# Fitting a minibinder to an Mrr domain protein

A tyrosine on one of the target's strands lends its aromatic ring to a site otherwise rich in leucines, many of them along a neighbouring helix. The target is a restriction endonuclease type IV Mrr domain-containing protein, and the design is a 63-residue minibinder that meets it with two helices.

Target sequence: MASKSKAKGNRFEKECVDIAEQHGFAAKRAWGSDGRSLGMSPEVDIIVDYLLNEDTSRTMKVQCKVRKSIASYLLPPDDCDITLIKQDRGEIYATIRYKDLLELIQLTFQLNK

Starting binder: QALEELRRRFRRARRELEREFAEAERNGDKEALRRLDKEALRLHIATGIEYRAIQRAEERRRQ

Predicted complex (target, then binder):
């Protein structure tokens, strides 16, 4: 029943979960596993848990999209940490490499000790 | 010195969030809980950025 696009999306979601776990986060797909009870909106593809304190975690809700190509001006070049993007009548958004975002959040683990 | 100051600010902000989460949970205030989830994530990202800046400054002093 799964199309090539759906299979590609599923593999990407698993990859994102694996990367988060490699950085020390608990993570899982929002759908298609024991996670059906999560009650998340359909746009949430994976969750990544991070520590609020030594006993409590909170959830980062993540949408995952994979495409054959993405306009290059949306992506940070090698010399930039972040690209800022704005629609004329919209908010400012930031693109950052996934691993860099995880590392920034991961640093707060040191402050919980 | 800078790292210890960051730790104190982070812990203070975290305790404030914990109080607000507890109140929102007692009241069943789902809108507040959604807002607080975003605030918690923003706190962690901002704190990580500052931590990284402190690390980089320390590395430069050692050279």
């Amino acid at each position: 029943m799964a199309s090539k696009s759906k299979a590609k999306g599923n593999r990407f979601e698993k990859e994102c979960v694996d990367i988060a776990e490699q950085h020390g986060f608990a993570a899982k797909r929002a759908w298609g596993s024991d996670g059906r009870s999560l009650g998340m909106s359909p746009e949430v593809d994976i969750i990544v848990d991070y520590l609020l304190n030594e006993d409590t975690s909170r959830t980062m809700k993540v949408q995952c999209k994979v495409r054959k190509s993405i306009a290059s001006y949306l992506l940070p070049p090698d010399d930039c940490d972040i690209t800022l993007i704005k629609q004329d009548r919209g908010e400012i958004y930031a693109t950052i490499r996934y691993k860099d975002l995880l590392e920034l959040i991961q640093l707060t683990f040191q402050l919980n000790k | 010195q800078a790292l210890e100051e960051l730790r104190r600010r982070f812990r203070r902000a975290r305790r404030e969030l914990e109080r607000e989460f507890a109140e929102a949970e007692r009241n069943g205030d789902k809108e507040a809980l959604r807002r607080l989830d975003k605030e918690a994530l923003r706190l962690h990202i901002a704190t990580g950025i500052e931590y990284r800046a402190i690390q980089r400054a320390e590395e430069r002093r050692r050279q």

Every structure and binding effect described here is a computed prediction, and nothing has been measured. Each round makes one change to the current lead, the best binder so far.

## Along the target's helix

What happens when the binder's second helix takes the change I45→A? Binding is predicted to weaken greatly. The isoleucine rests against target L101 and I105, while the alanine variant cannot be placed on the target with confidence. A lone methyl group probably falls short of this hydrophobic patch.

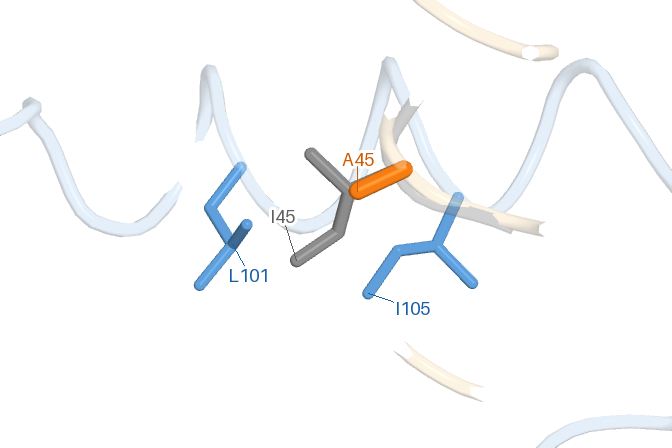
I45→A, overlaid on the earlier pose near target L101 and I105, with the old side chain gray, the new one orange and target residues blue. Only one of the repeated predictions is pictured each time, with dashes for its possible hydrogen bonds; the description keeps to bonds found in a majority of the models.

How does R52→K, farther along the same helix, compare? Predicted binding stays about the same, so the starting design remains the current lead. Arginine forms a salt bridge with target E103 and lies against L104 and L107. Lysine keeps only the L107 contact, but it is still positively charged, which may be enough here.

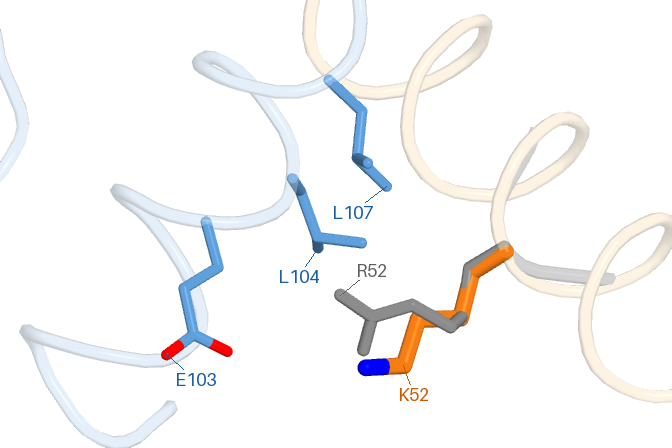
R52→K beside target E103, L104 and L107.

What does G48→D do between those two positions? It is predicted to weaken binding severely. The glycine just grazes target L104, L107 and T108, and with aspartate no reliable arrangement of the complex emerges. Glycine likely lets the helices approach closely, whereas aspartate would push bulk and charge into a tight, largely nonpolar space.

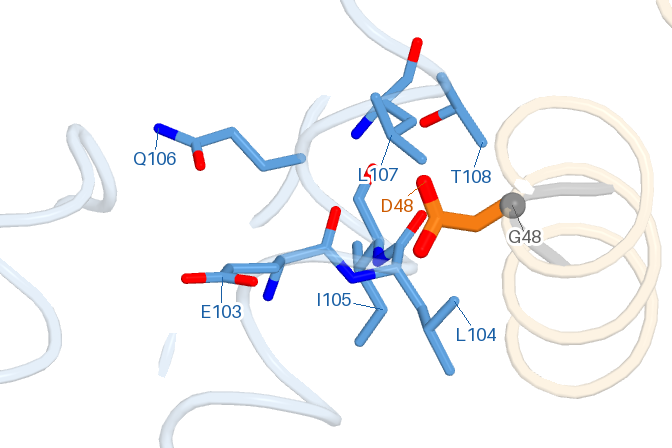
G48→D, overlaid on the earlier pose, with target E103 through T108.

## The strands and the end of the target's helix

How does the binder's first helix respond to F21→P? The change is predicted to weaken binding. Phenylalanine covers target L52 and R58, while proline only brushes R58. New contacts elsewhere, including a salt bridge from binder D37 to target K61, do not compensate. Lost packing may be the cause, and proline, which lacks a backbone amide hydrogen, may also disturb the helix.

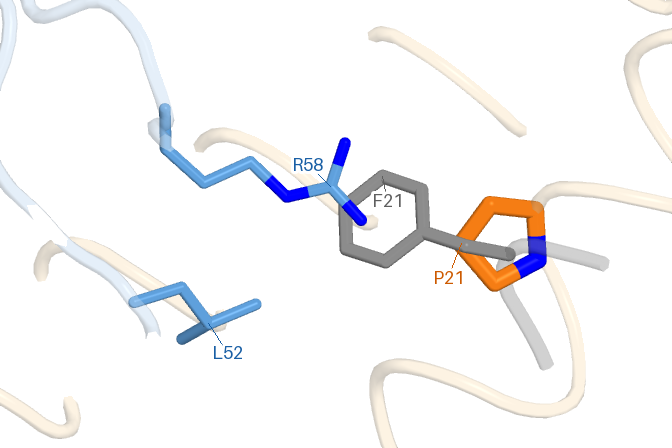
F21→P with target L52 and R58.

What about R7→A, near the start of that helix? Little changes in predicted binding. Arginine hydrogen-bonds to the backbone of target Q110 and leans on L111, which alanine hardly reaches. Those contacts appear dispensable, but the change offers no gain and is not kept.

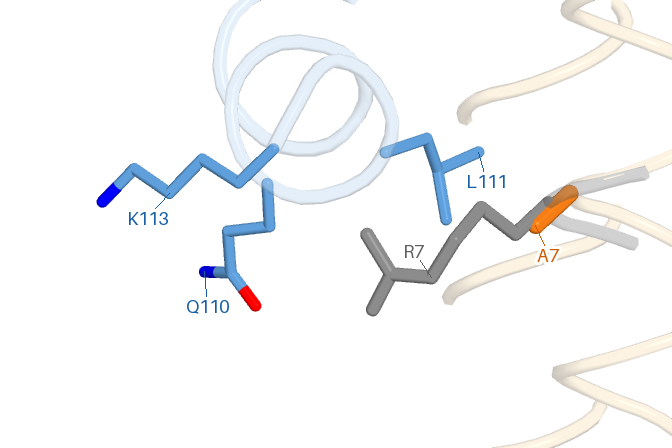
R7→A near target Q110, L111 and K113.

Back on the second helix, what follows from L41→W? A large loss of binding is predicted. Leucine sits against target Y50 and M60, with a backbone hydrogen bond to Y50. Tryptophan keeps all of this and also reaches target L101 and I105, so the contacts do not explain the loss. The large ring may simply fit with strain.

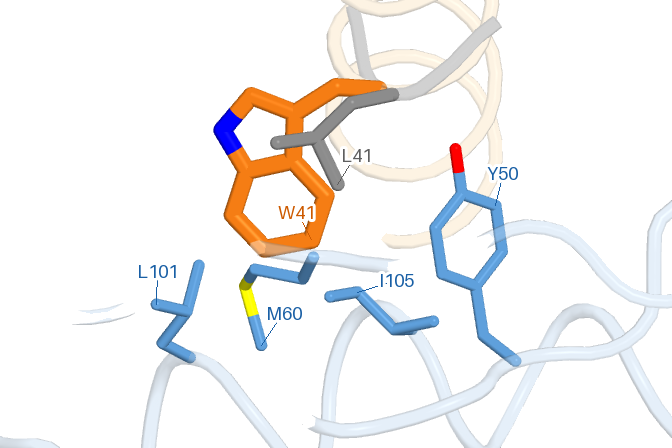
L41→W among target Y50, M60, L101 and I105.

How does F10→M fare on the first helix? It is predicted to weaken binding sharply. Phenylalanine presses on target T108 and L111, and the methionine variant finds no convincing placement. Both side chains are hydrophobic, which suggests that the flat, rigid shape of the ring matters.

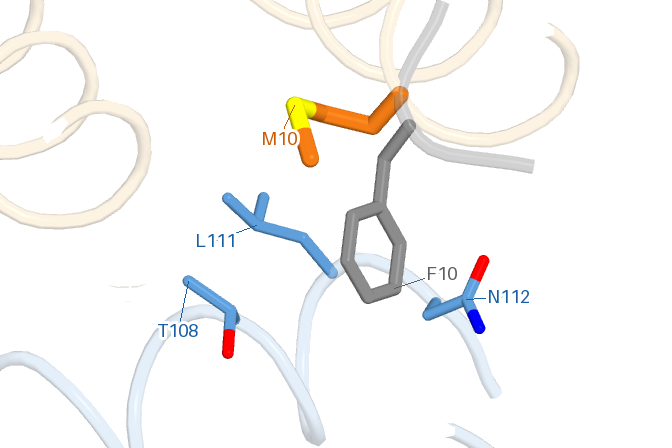
F10→M with target T108, L111 and N112.

## The binder's surface and the polar edges of the site

Does R42→G make a difference? Predicted binding is essentially unchanged, and the current lead stays. Neither residue makes lasting contact with the target. Glycine tends to loosen helices, but no such cost is evident here.

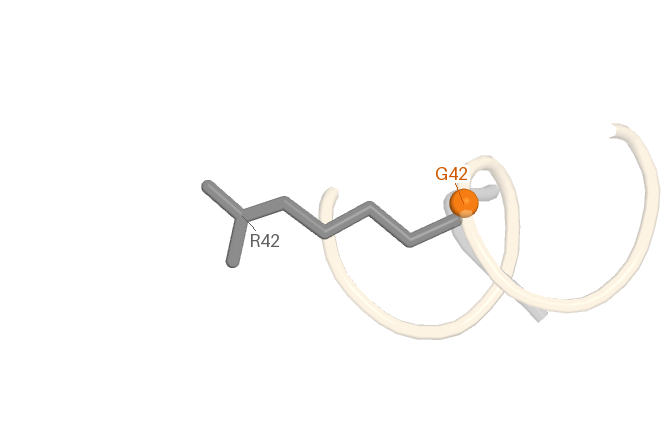
R42→G, with no target residue near enough to draw.

What comes of R52→M? Binding is predicted to become much weaker. Methionine still touches target L104 but gives up L107 and the salt bridge to E103. Since lysine is tolerated even without that bridge, the likelier requirement is a positive charge near E103, whatever its exact pairing.

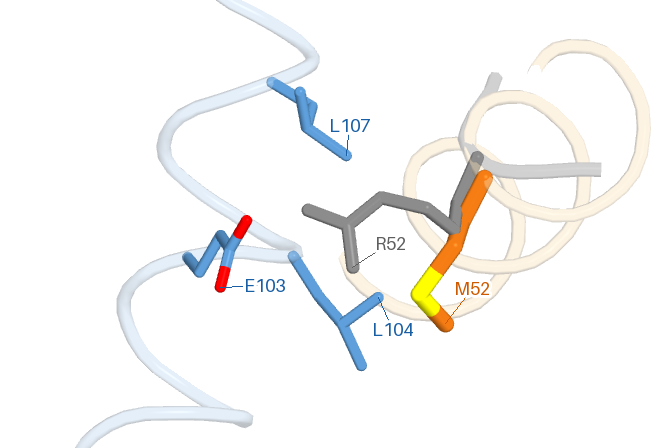
R52→M beside target E103, L104 and L107.

And R14→Q, on the first helix? This change is predicted to strengthen binding, and the variant becomes the current lead. Arginine lies along target L52 and N53 and hydrogen-bonds to N112. Glutamine keeps the N112 bond and adds one to the backbone of L52, so its shorter, neutral amide seems well suited to linking the target's strand and helix. Binder R7 and R11 also rearrange their hydrogen bonds to the end of the target chain, which may contribute.

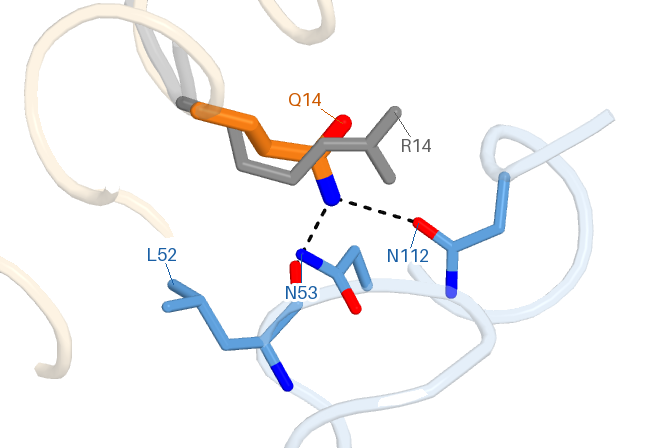
R14→Q with target L52, N53 and N112.

## The second helix and its surroundings

With Q14 in the binder, how does I45→A turn out? Once more, it is predicted to weaken binding greatly. Removing the isoleucine that meets target L101 and I105 again leaves the binder without a dependable position. The gain on the first helix apparently cannot replace this hydrophobic anchor.

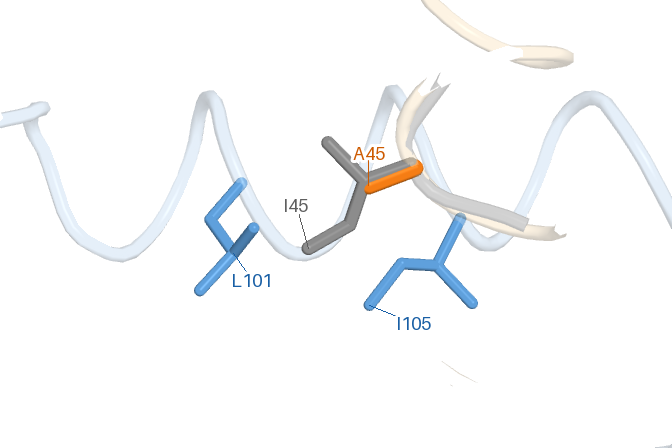
I45→A in the Q14 binder, overlaid on the earlier pose near target L101 and I105.

What does reversing a charge with R15→D do? It leaves predicted binding about level and is not carried forward. Neither side chain steadily engages the target. Elsewhere, binder E18 gains a hydrogen bond to target T56 while binder R7, R11 and R52 lose contacts, with no clear net effect.

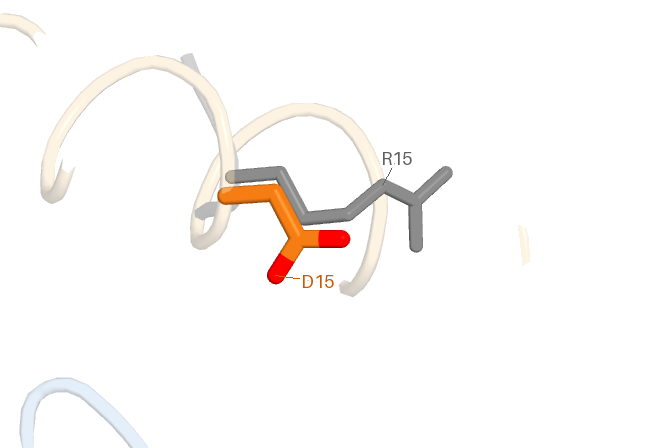
R15→D, with no target residue close enough to show.

How about R61→A, near the binder's C-terminus? The prediction hardly moves, so arginine stays. Neither it nor alanine has a persistent partner on the target, which fits a position with little role in recognition.

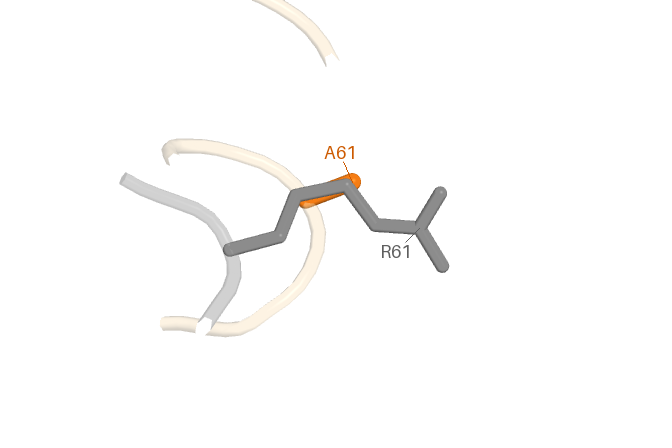
R61→A, with no target residue within drawing range.

What does a longer side chain bring in A40→M? Binding is predicted to remain much as it is, and the change is set aside. Alanine scarcely reaches target Y50 and L52, whereas methionine settles against both. However, binder F21 loses its contact with L52, and binder E18 its bond to target N53, so gains and losses may cancel.

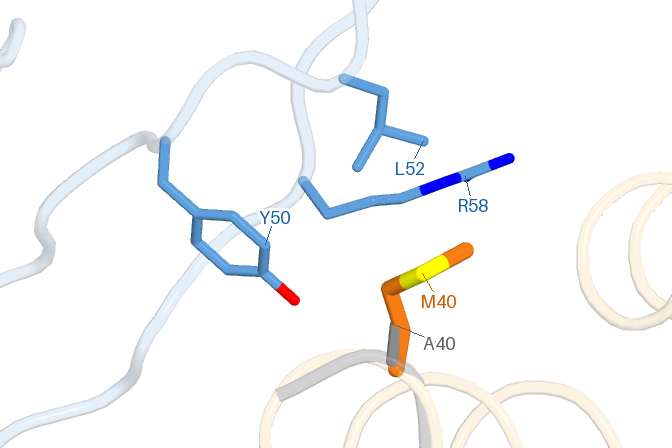
A40→M near target Y50, L52 and R58.

How does R52→K behave in the current lead? Again there is no appreciable change in predicted binding, and arginine is retained. This time lysine preserves the salt bridge to target E103 and loses the contact with L107. Its partners differ between the lysine rounds, leaving positive charge as a likely common thread.

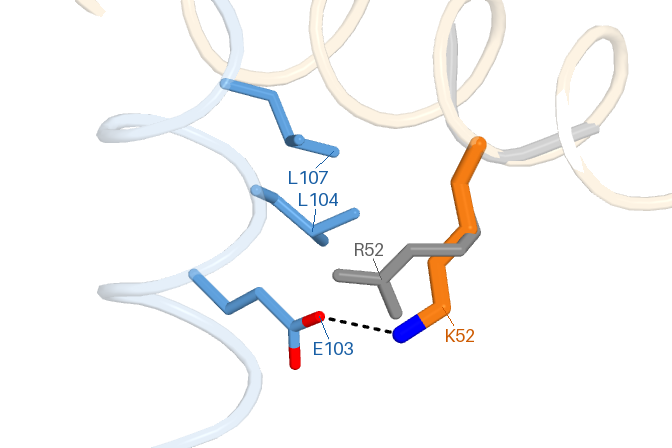
R52→K in the Q14 binder, beside target E103, L104 and L107.

## Between the target's strands and helix

What is the effect of H44→L? It is predicted to strengthen binding, and it joins Q14 in the current lead. Histidine contacts target Y50, L52 and T108 and hydrogen-bonds to T108. Leucine keeps only the packing against Y50 and T108, while binder L41 loses its backbone bond to Y50 and binder E18 gains a bond to target T56. One plausible reading is that leucine is easier to bury here, because histidine's hydrogen bond may not repay the cost of taking its polar ring out of water.

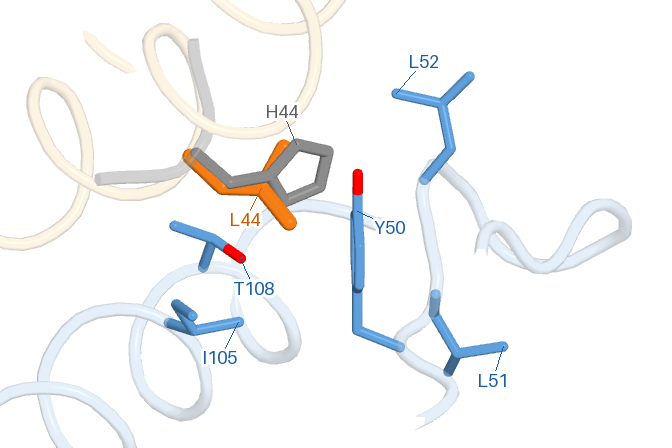
H44→L among target Y50, L51, L52, I105 and T108.

Where does E18→A leave this design? Its predicted binding is about the same, and glutamate stays. Glutamate hydrogen-bonds to target N53 and T56, while alanine merely skims N53. Water may satisfy these polar groups nearly as well as they satisfy each other.

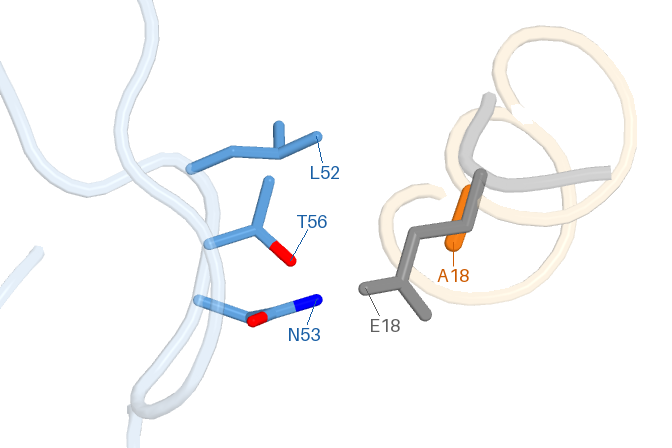
E18→A with target L52, N53 and T56.

What does F10→L do? It is predicted to weaken binding by a wide margin. Leucine meets target T108 and L111 just as phenylalanine does, although binder R11 loses its hold on target N112 and other contacts form nearby. These shifts do not clearly account for so large a loss. Together with the methionine result, it suggests a need for the aromatic ring's size and shape.

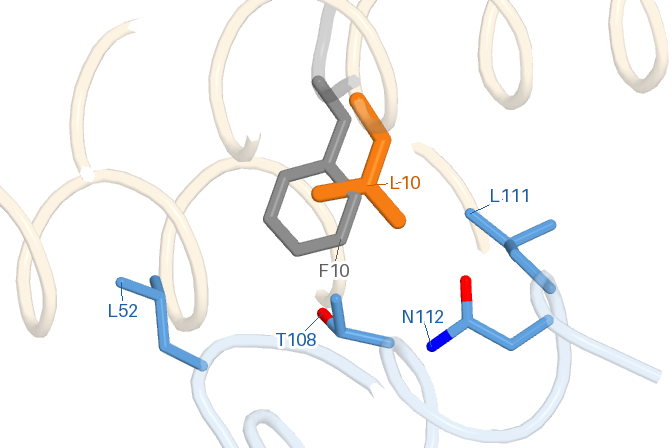
F10→L with target L52, T108, L111 and N112.

## The whole interface

The best design overall carries R14→Q/H44→L. It is predicted to bind more strongly than the starting binder, and its interface is modelled with confidence.

Final binder: QALEELRRRFRRAQRELEREFAEAERNGDKEALRRLDKEALRLLIATGIEYRAIQRAEERRRQ

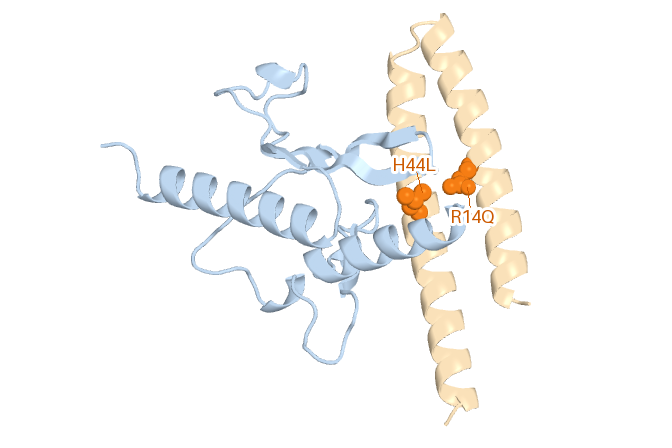
The final complex, with the target pale blue, the binder pale orange and the side chains that differ from the start as orange spheres.

The predictions favor a binder with a closely fitted hydrophobic core: aromatic F10 against target T108 and L111, branched I45 against target L101, and leucines at binder positions 41 and 44 beside target Y50. Tiny G48 appears to leave room for the target's helix. Around this core, they favor glutamine at binder position 14 to link target L52 and N112, F21 against target L52 and R58, and arginine or lysine at binder position 52 near target E103.

Binder positions 7, 15, 18, 40, 42 and 61 tolerate the single changes tried. The changes to avoid, by these predictions, are an aliphatic replacement for F10, proline at 21, tryptophan at 41, alanine at 45, aspartate at 48 and uncharged methionine at 52.